# Designing a minibinder for a Clostridium EVE domain-containing protein

Target sequence: MNYWWINANPHDDKNPWSWTKSLGIGQMEEWNSKNEQGGTRKYFSKVKVGDLVIGYNSGKQRELVALGKITGERHLNKDGIQVIDVIKTKDIQFPISIEEVKQNDIFKDKFLNGIKVRGTIISLTREQYDELIKMIV

Starting binder, 68 residues: SEAEREEEDKQVAVRELRKYRAGIRKRVEEIGREEGLTDAEVDQLIKAAMAAVYAVLLAEARRESRRQ

Predicted structure:
């Protein structure tokens, strides 16, 4: 089982999307494989059905706001676009700010490279995921 | 509008609540060790404590926004 942090940008100039406002609990969203340069997003081919997701709203918000699960591995949708499927399972009642995450040394390796690209899929260790789950209770 | 004011008050309360999150967790985990609580019982107490502090902070944010 893998654990993923998936970025969204609620205020993106071209394709705004918010974990809290754009997707309902129990609803599925197709996540496009292509980055802005037309290449495949990192980790896209490695997600498996049942993998756990934590949703991050970037931009001005910069908060962990949702929990989710992978419900579809890489496949072609009806328009011939490679996608994965993600379902939202929960809205986080008291979102975790990026500043709160940065204060925990278990995440220090994640923030040397920044998290700014819309739709970036970031791998978490089980320990990192479990630590985030503890923070949201 | 009233809906916009309510949302702003909630956002103020959430931002203030973040100052207490780590302290609440630390103190409840310490009590849980001393009292022999399960991890699930500790998590429920943290959640209840967070909700209680949030309610106080939201009431304060609402009171402050009315003074303007």
């Amino acid at each position: 089982m893998n654990y993923w942090w998936i970025n969204a940008n609620p205020h993106d100039d071209k394709n705004p999307w918010s974990w809290t406002k754009s997707l309902g609990i129990g609803q599925m969203e197709e996540w496009n494989s292509k980055n802005e340069q037309g290449g495949t997003r990192k980790y896209f081919s490695k997600v498996k059905v049942g993998d756990l997701v934590i949703g991050y709203n970037s931009g001005k918000q910069r908060e962990l706001v949702a929990l989710g699960k992978i419900t579809g591995e890489r496949h072609l949708n009806k328009d011939g676009i490679q996608v994965i499927d993600v379902i939202k399972t929960k809205d986080i009642q008291f979102p975790i700010s990026i500043e709160e995450v940065k204060q925990n040394d278990i995440f220090k390796d994640k923030f040397l490279n920044g998290i700014k690209v819309r739709g970036t899929i970031i791998s978490l260790t089980r320990e990192q995921y479990d630590e985030l789950i503890k923070m949201i209770v | 509008s009233e809906a916009e004011r309510e949302e702003e008050d909630k956002q103020v309360a959430v931002r203030e609540l973040r100052k207490y999150r780590a302290g609440i967790r630390k103190r409840v985990e310490e009590i849980g060790r001393e009292e022999g609580l399960t991890d699930a019982e500790v998590d429920q107490l943290i959640k209840a404590a967070m909700a209680a502090v949030y309610a106080v902070l939201l009431a304060e944010a609402r009171r402050e926004s009315r003074r303007q």

The site on this EVE domain-containing protein comprises target loop residues Q93 to S97, I136 and V137, helix residues E100, K134 and M135, and strand residue E63. The binder meets it with two helices. Binding effects described here, like the structures, are computed predictions rather than experimental findings.

Each variant is made from, and compared with, the best design so far. Residues belong to the binder unless labelled as the target's.

## L17->K and R25->K

Problem: What do lysines at two helix 1 positions do?

Solution: L17->K with R25->K is predicted to impair binding. Originally, L17 rests against target F94 and R25 hydrogen-bonds to the backbone of target K134. The variant cannot be placed reliably. A charge beside the aromatic ring may be unfavorable, but either substitution could be responsible.

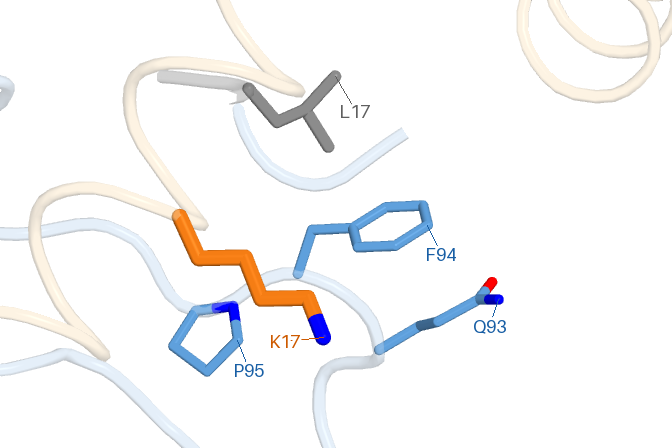
L17->K, laid onto the earlier pose near target Q93, F94 and P95, with the old side chain gray, the new orange and target residues blue. Only one of the repeated predictions is pictured each time, with dashes for its possible hydrogen bonds; a bond that most other predictions lack is treated as absent in the text.

## R18->F and Y54->R

Problem: What if an arginine turns aromatic and an aromatic turns to arginine?

Solution: With R18->F and Y54->R, the design ranks worse. R18 forms salt bridges with target E63 and E100, while Y54 lies against target F94. The variant's pose is uncertain, and the two effects cannot be separated.

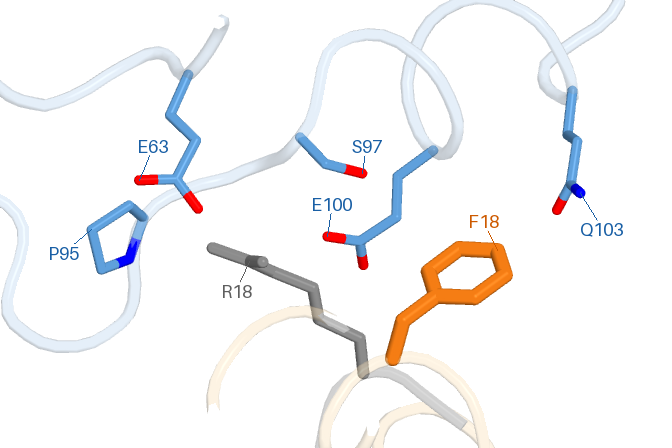
R18->F near target E63, P95, S97 and E100.

## R18->T and R21->Q

Problem: How do neutral polar side chains compare with two arginines?

Solution: The modelled interface deteriorates with R18->T and R21->Q. Both arginines pair with target E100, and R21 hydrogen-bonds to the backbone of target F94, P95 and M135. No dependable pose emerges. Glutamine may be too short for that network, though its effect is not isolated.

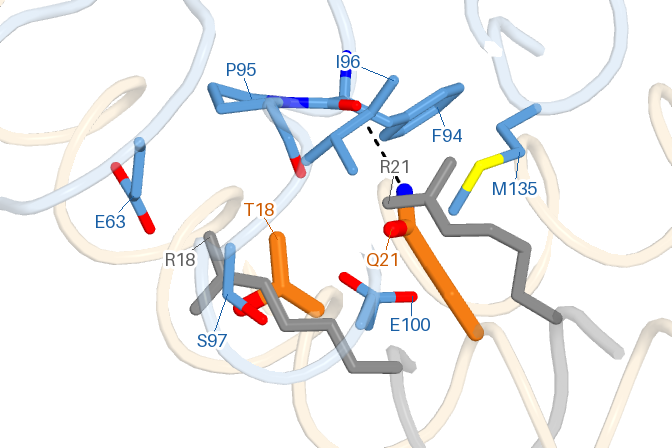
R18->T and R21->Q near target E63, F94, P95, E100 and M135.

## I46->F

Problem: What does an aromatic ring do at position 46 of helix 2?

Solution: I46->F is predicted to improve binding greatly and is carried forward. Isoleucine touches target V137, whereas phenylalanine reaches target M135 as well. R21 also gains packing against target M135. The larger ring probably covers this nonpolar patch more completely.

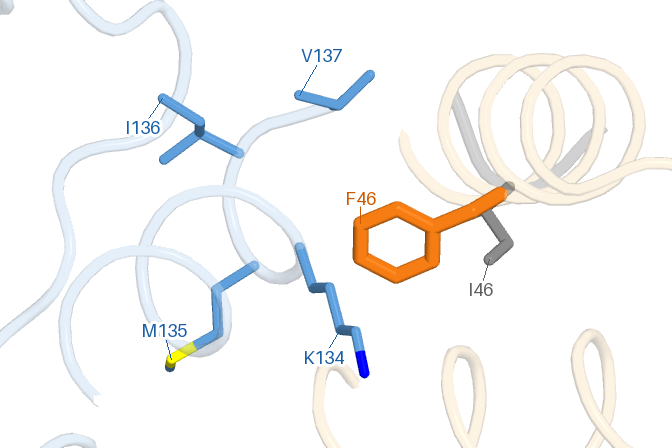
I46->F near target K134, M135, I136 and V137.

## V14->I and K47->A

Problem: What follows from enlarging residue 14 and trimming residue 47?

Solution: V14->I with K47->A ranks better, and both are kept. Residue 14 brushes target F94 and P95 before and after, and now Q93 too. Residue 47 only grazes target V137 in either form. Such faint contacts do not explain the gain.

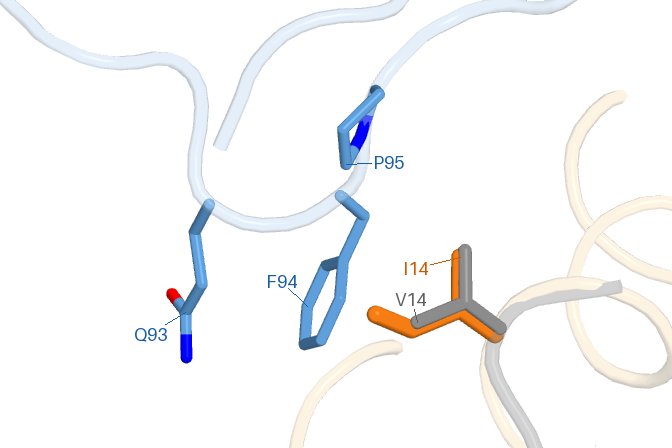
V14->I near target Q93, F94 and P95.

## L17->K and R21->M

Problem: What if the positive charge moves from position 21 to 17?

Solution: L17->K with R21->M ranks far worse, and its placement is unreliable. Methionine cannot supply R21's hydrogen bonds or its salt bridge with target E100, and lysine would replace leucine's nonpolar contact with target F94. Both may contribute.

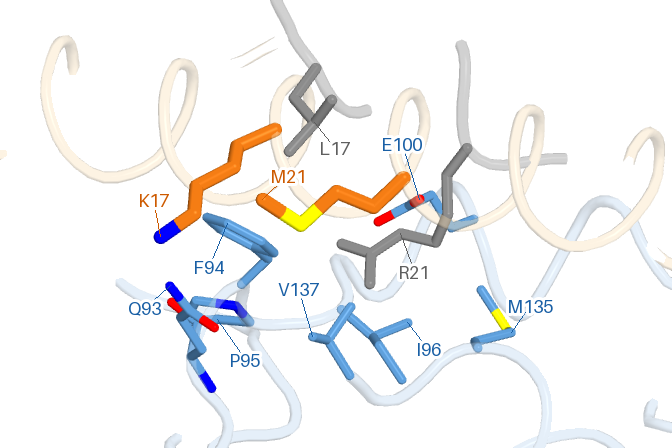
L17->K and R21->M, laid onto the earlier pose near target F94, P95, E100 and M135.

## Y54->T

Problem: How does a smaller hydroxyl-bearing residue fare at position 54?

Solution: Y54->T is predicted to impair binding severely. Tyrosine lies against target F94, while the threonine variant has no trustworthy pose. A hydroxyl apparently cannot stand in for the ring's broad surface.

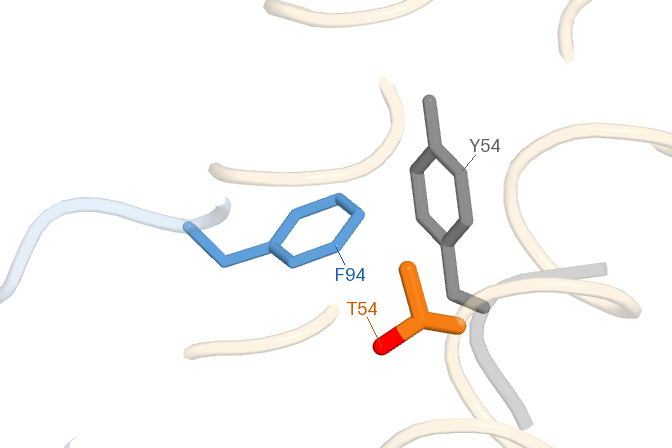
Y54->T beside target F94.

## R25->S

Problem: Does side-chain length matter at position 25?

Solution: R25->S ranks worse. Arginine leans on target K134 and hydrogen-bonds to its backbone, whereas serine makes no lasting target contact. It is probably too short to span the gap.

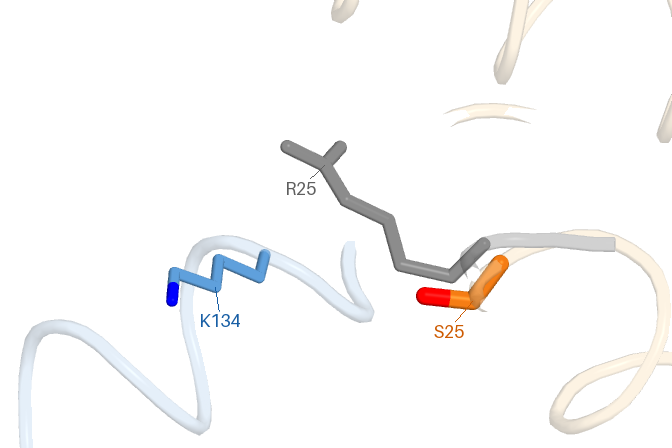
R25->S beside target K134.

## Y54->V

Problem: What about a small nonpolar residue at position 54?

Solution: With Y54->V, the modelled interface deteriorates sharply. Valine still touches target F94, while R18 loses its hydrogen bond to the target P95 backbone and its salt bridge with target E100. Together with Y54->T, this suggests that small branched side chains support the interface less well than a ring.

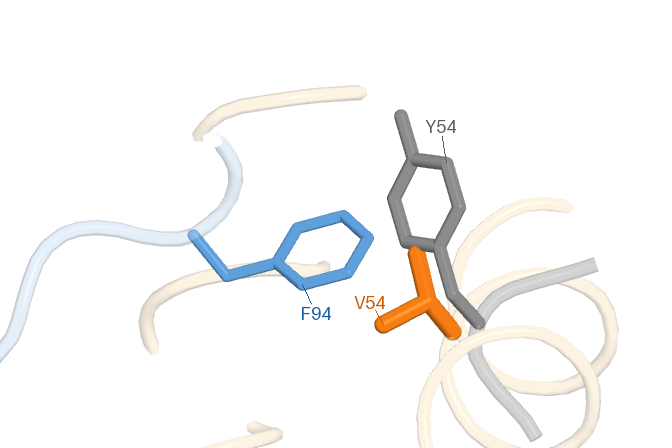
Y54->V beside target F94.

## R25->W and A47->M

Problem: How does the site respond to two large nonpolar residues?

Solution: R25->W with A47->M ranks far worse and yields no convincing pose. Tryptophan may forfeit R25's hydrogen bond to target K134, or methionine may crowd target V137, which alanine only skims.

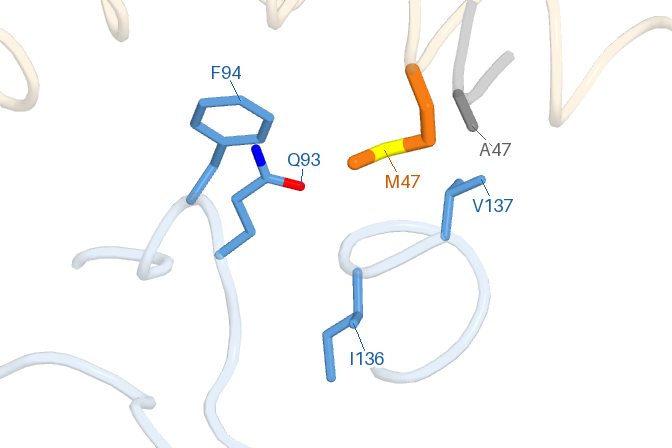
A47->M near target Q93, F94, I136 and V137.

## R21->I and M50->V

Problem: What happens when branched side chains replace two long ones?

Solution: R21->I with M50->V is predicted to impair binding greatly, leaving the pose unresolved. Isoleucine lacks R21's charge and hydrogen-bond donors, and valine may not bridge target F94 and V137 as M50 does. Their separate costs are unknown.

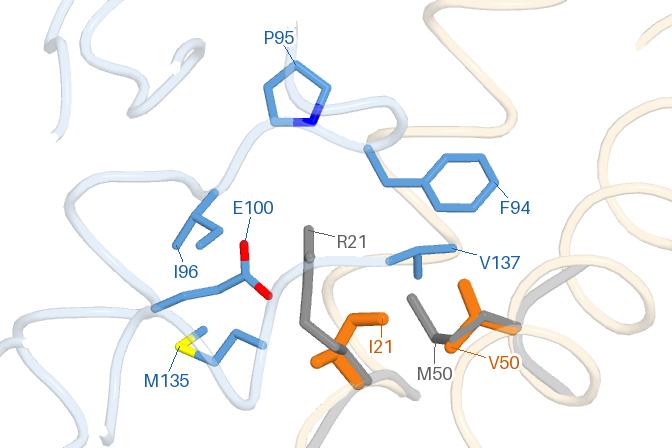
R21->I and M50->V, laid onto the earlier pose near target F94, E100, M135 and V137.

## F46->Q

Problem: How does a polar amide compare with the ring at position 46?

Solution: The modelled interface deteriorates markedly with F46->Q. Phenylalanine covers target M135 and V137, while the glutamine variant cannot be positioned with confidence. An amide probably suits these nonpolar neighbors poorly.

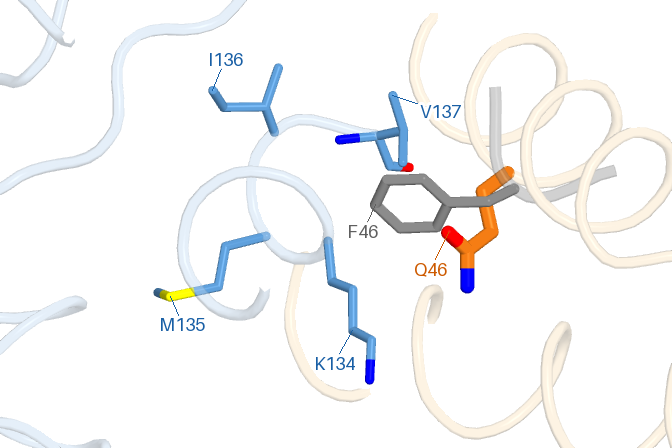
F46->Q near target K134, M135, I136 and V137.

## L17->I and A51->N

Problem: What comes of a leucine isomer at 17 and an amide at 51?

Solution: L17->I with A51->N is predicted to improve binding, and both join the best design so far. I17 keeps the contact with target F94. N51 hydrogen-bonds to target Q93, where alanine has no stable contact, although R18 loses its salt bridge with target E100. The new bond plausibly helps, but neither substitution is tested alone.

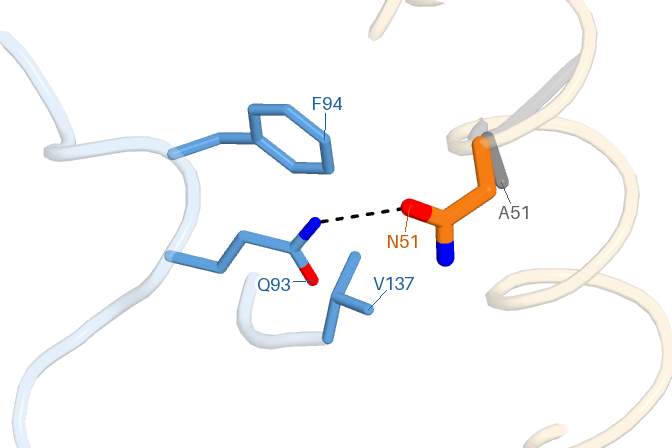
A51->N near target Q93, F94 and V137.

## A40->E and Q44->E

Problem: What do two added negative charges on helix 2 do?

Solution: A40->E with Q44->E ranks about the same and is not kept. Neither position engages the target consistently before or after, which probably explains the indifference.

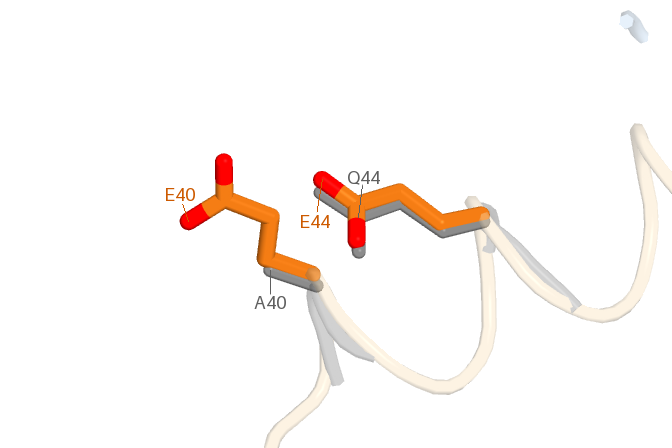
A40->E and Q44->E, with no target residue close enough to draw.

## R21->M and N51->A

Problem: What if positions 21 and 51 both become nonpolar?

Solution: The variant with R21->M and N51->A ranks far worse, with no reliable placement. These side chains can reproduce neither R21's polar network nor N51's bond to target Q93, and both losses may matter.

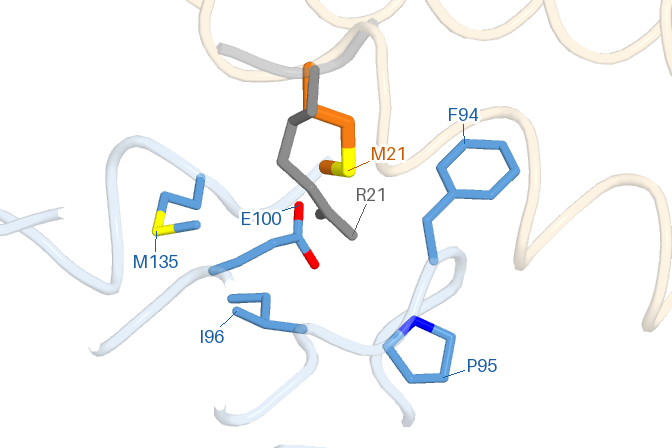
R21->M, laid onto the earlier pose near target F94, P95, E100 and M135.

## R21->N and A47->L

Problem: How does an amide at 21 fare alongside leucine at 47?

Solution: R21->N with A47->L is predicted to impair binding severely, and the pose is uncertain. Asparagine is neutral and probably too short to link target F94, P95 and M135 as arginine does. Leucine's bulk near target V137 may also contribute.

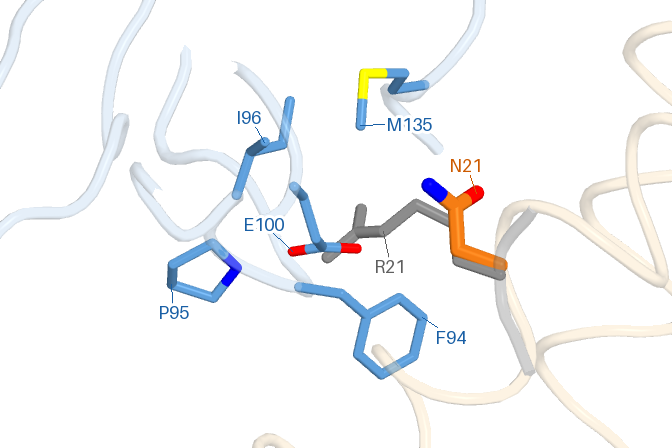
R21->N, laid onto the earlier pose near target F94, P95, E100 and M135.

## R18->G

Problem: What happens without a side chain at position 18?

Solution: R18->G leaves predicted binding about unchanged and is not adopted. Arginine pairs with target E63 and touches target S97 and E100, while glycine scarcely meets target E100. Those contacts apparently add little, suggesting that Y54->R and R21->Q drive the losses in the earlier R18 variants.

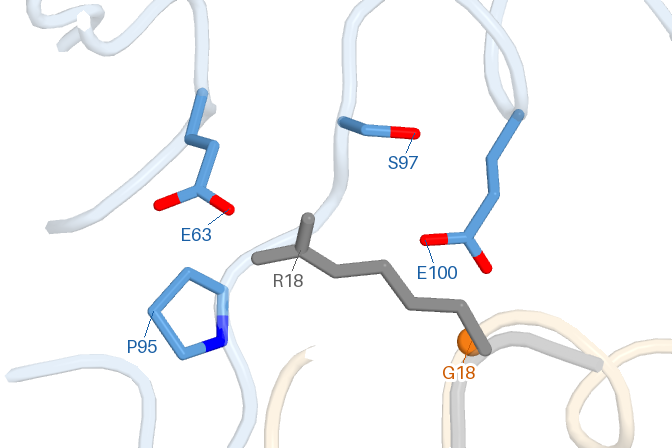
R18->G near target E63, P95, S97 and E100.

## The resulting design

The overall best design carries V14->I, L17->I, I46->F, K47->A and A51->N. It ranks far better than the start, with a confidently predicted interface.

Final sequence: SEAEREEEDKQVAIREIRKYRAGIRKRVEEIGREEGLTDAEVDQLFAAAMNAVYAVLLAEARRESRRQ

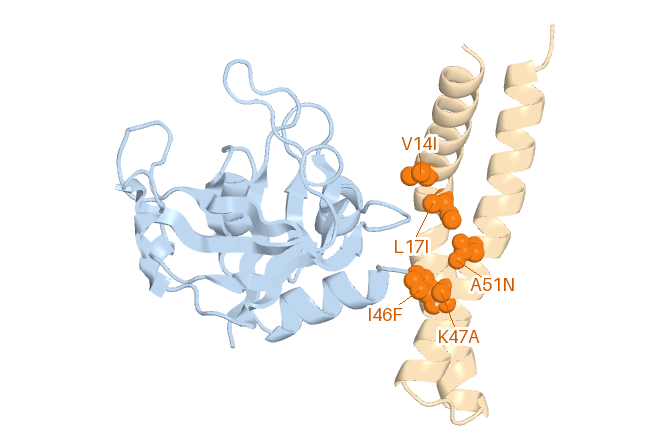
The final complex, with the target pale blue, the binder pale orange and side chains that differ from the start as orange spheres.

## What this target wants

The predictions favor nonpolar cover for target F94, M135 and V137. The clearest preferences are aromatic: phenylalanine at 46 and tyrosine at 54. I17 and M50 complete this surface.

They also favor long arginines that reach the target backbone, with R25 bonding to target K134, and R21 linking target F94, P95 and M135 while pairing with target E100. Every variant lacking R21 ranks lower, though each carries a second substitution. An amide at 51 facing target Q93 may help, whereas R18 appears dispensable despite its salt bridge.

The predictions argue against small branched residues at 54, glutamine at 46 and serine at 25. On weaker evidence from paired substitutions, they also discourage replacing R21, placing lysine at 17 or adding bulk at 47.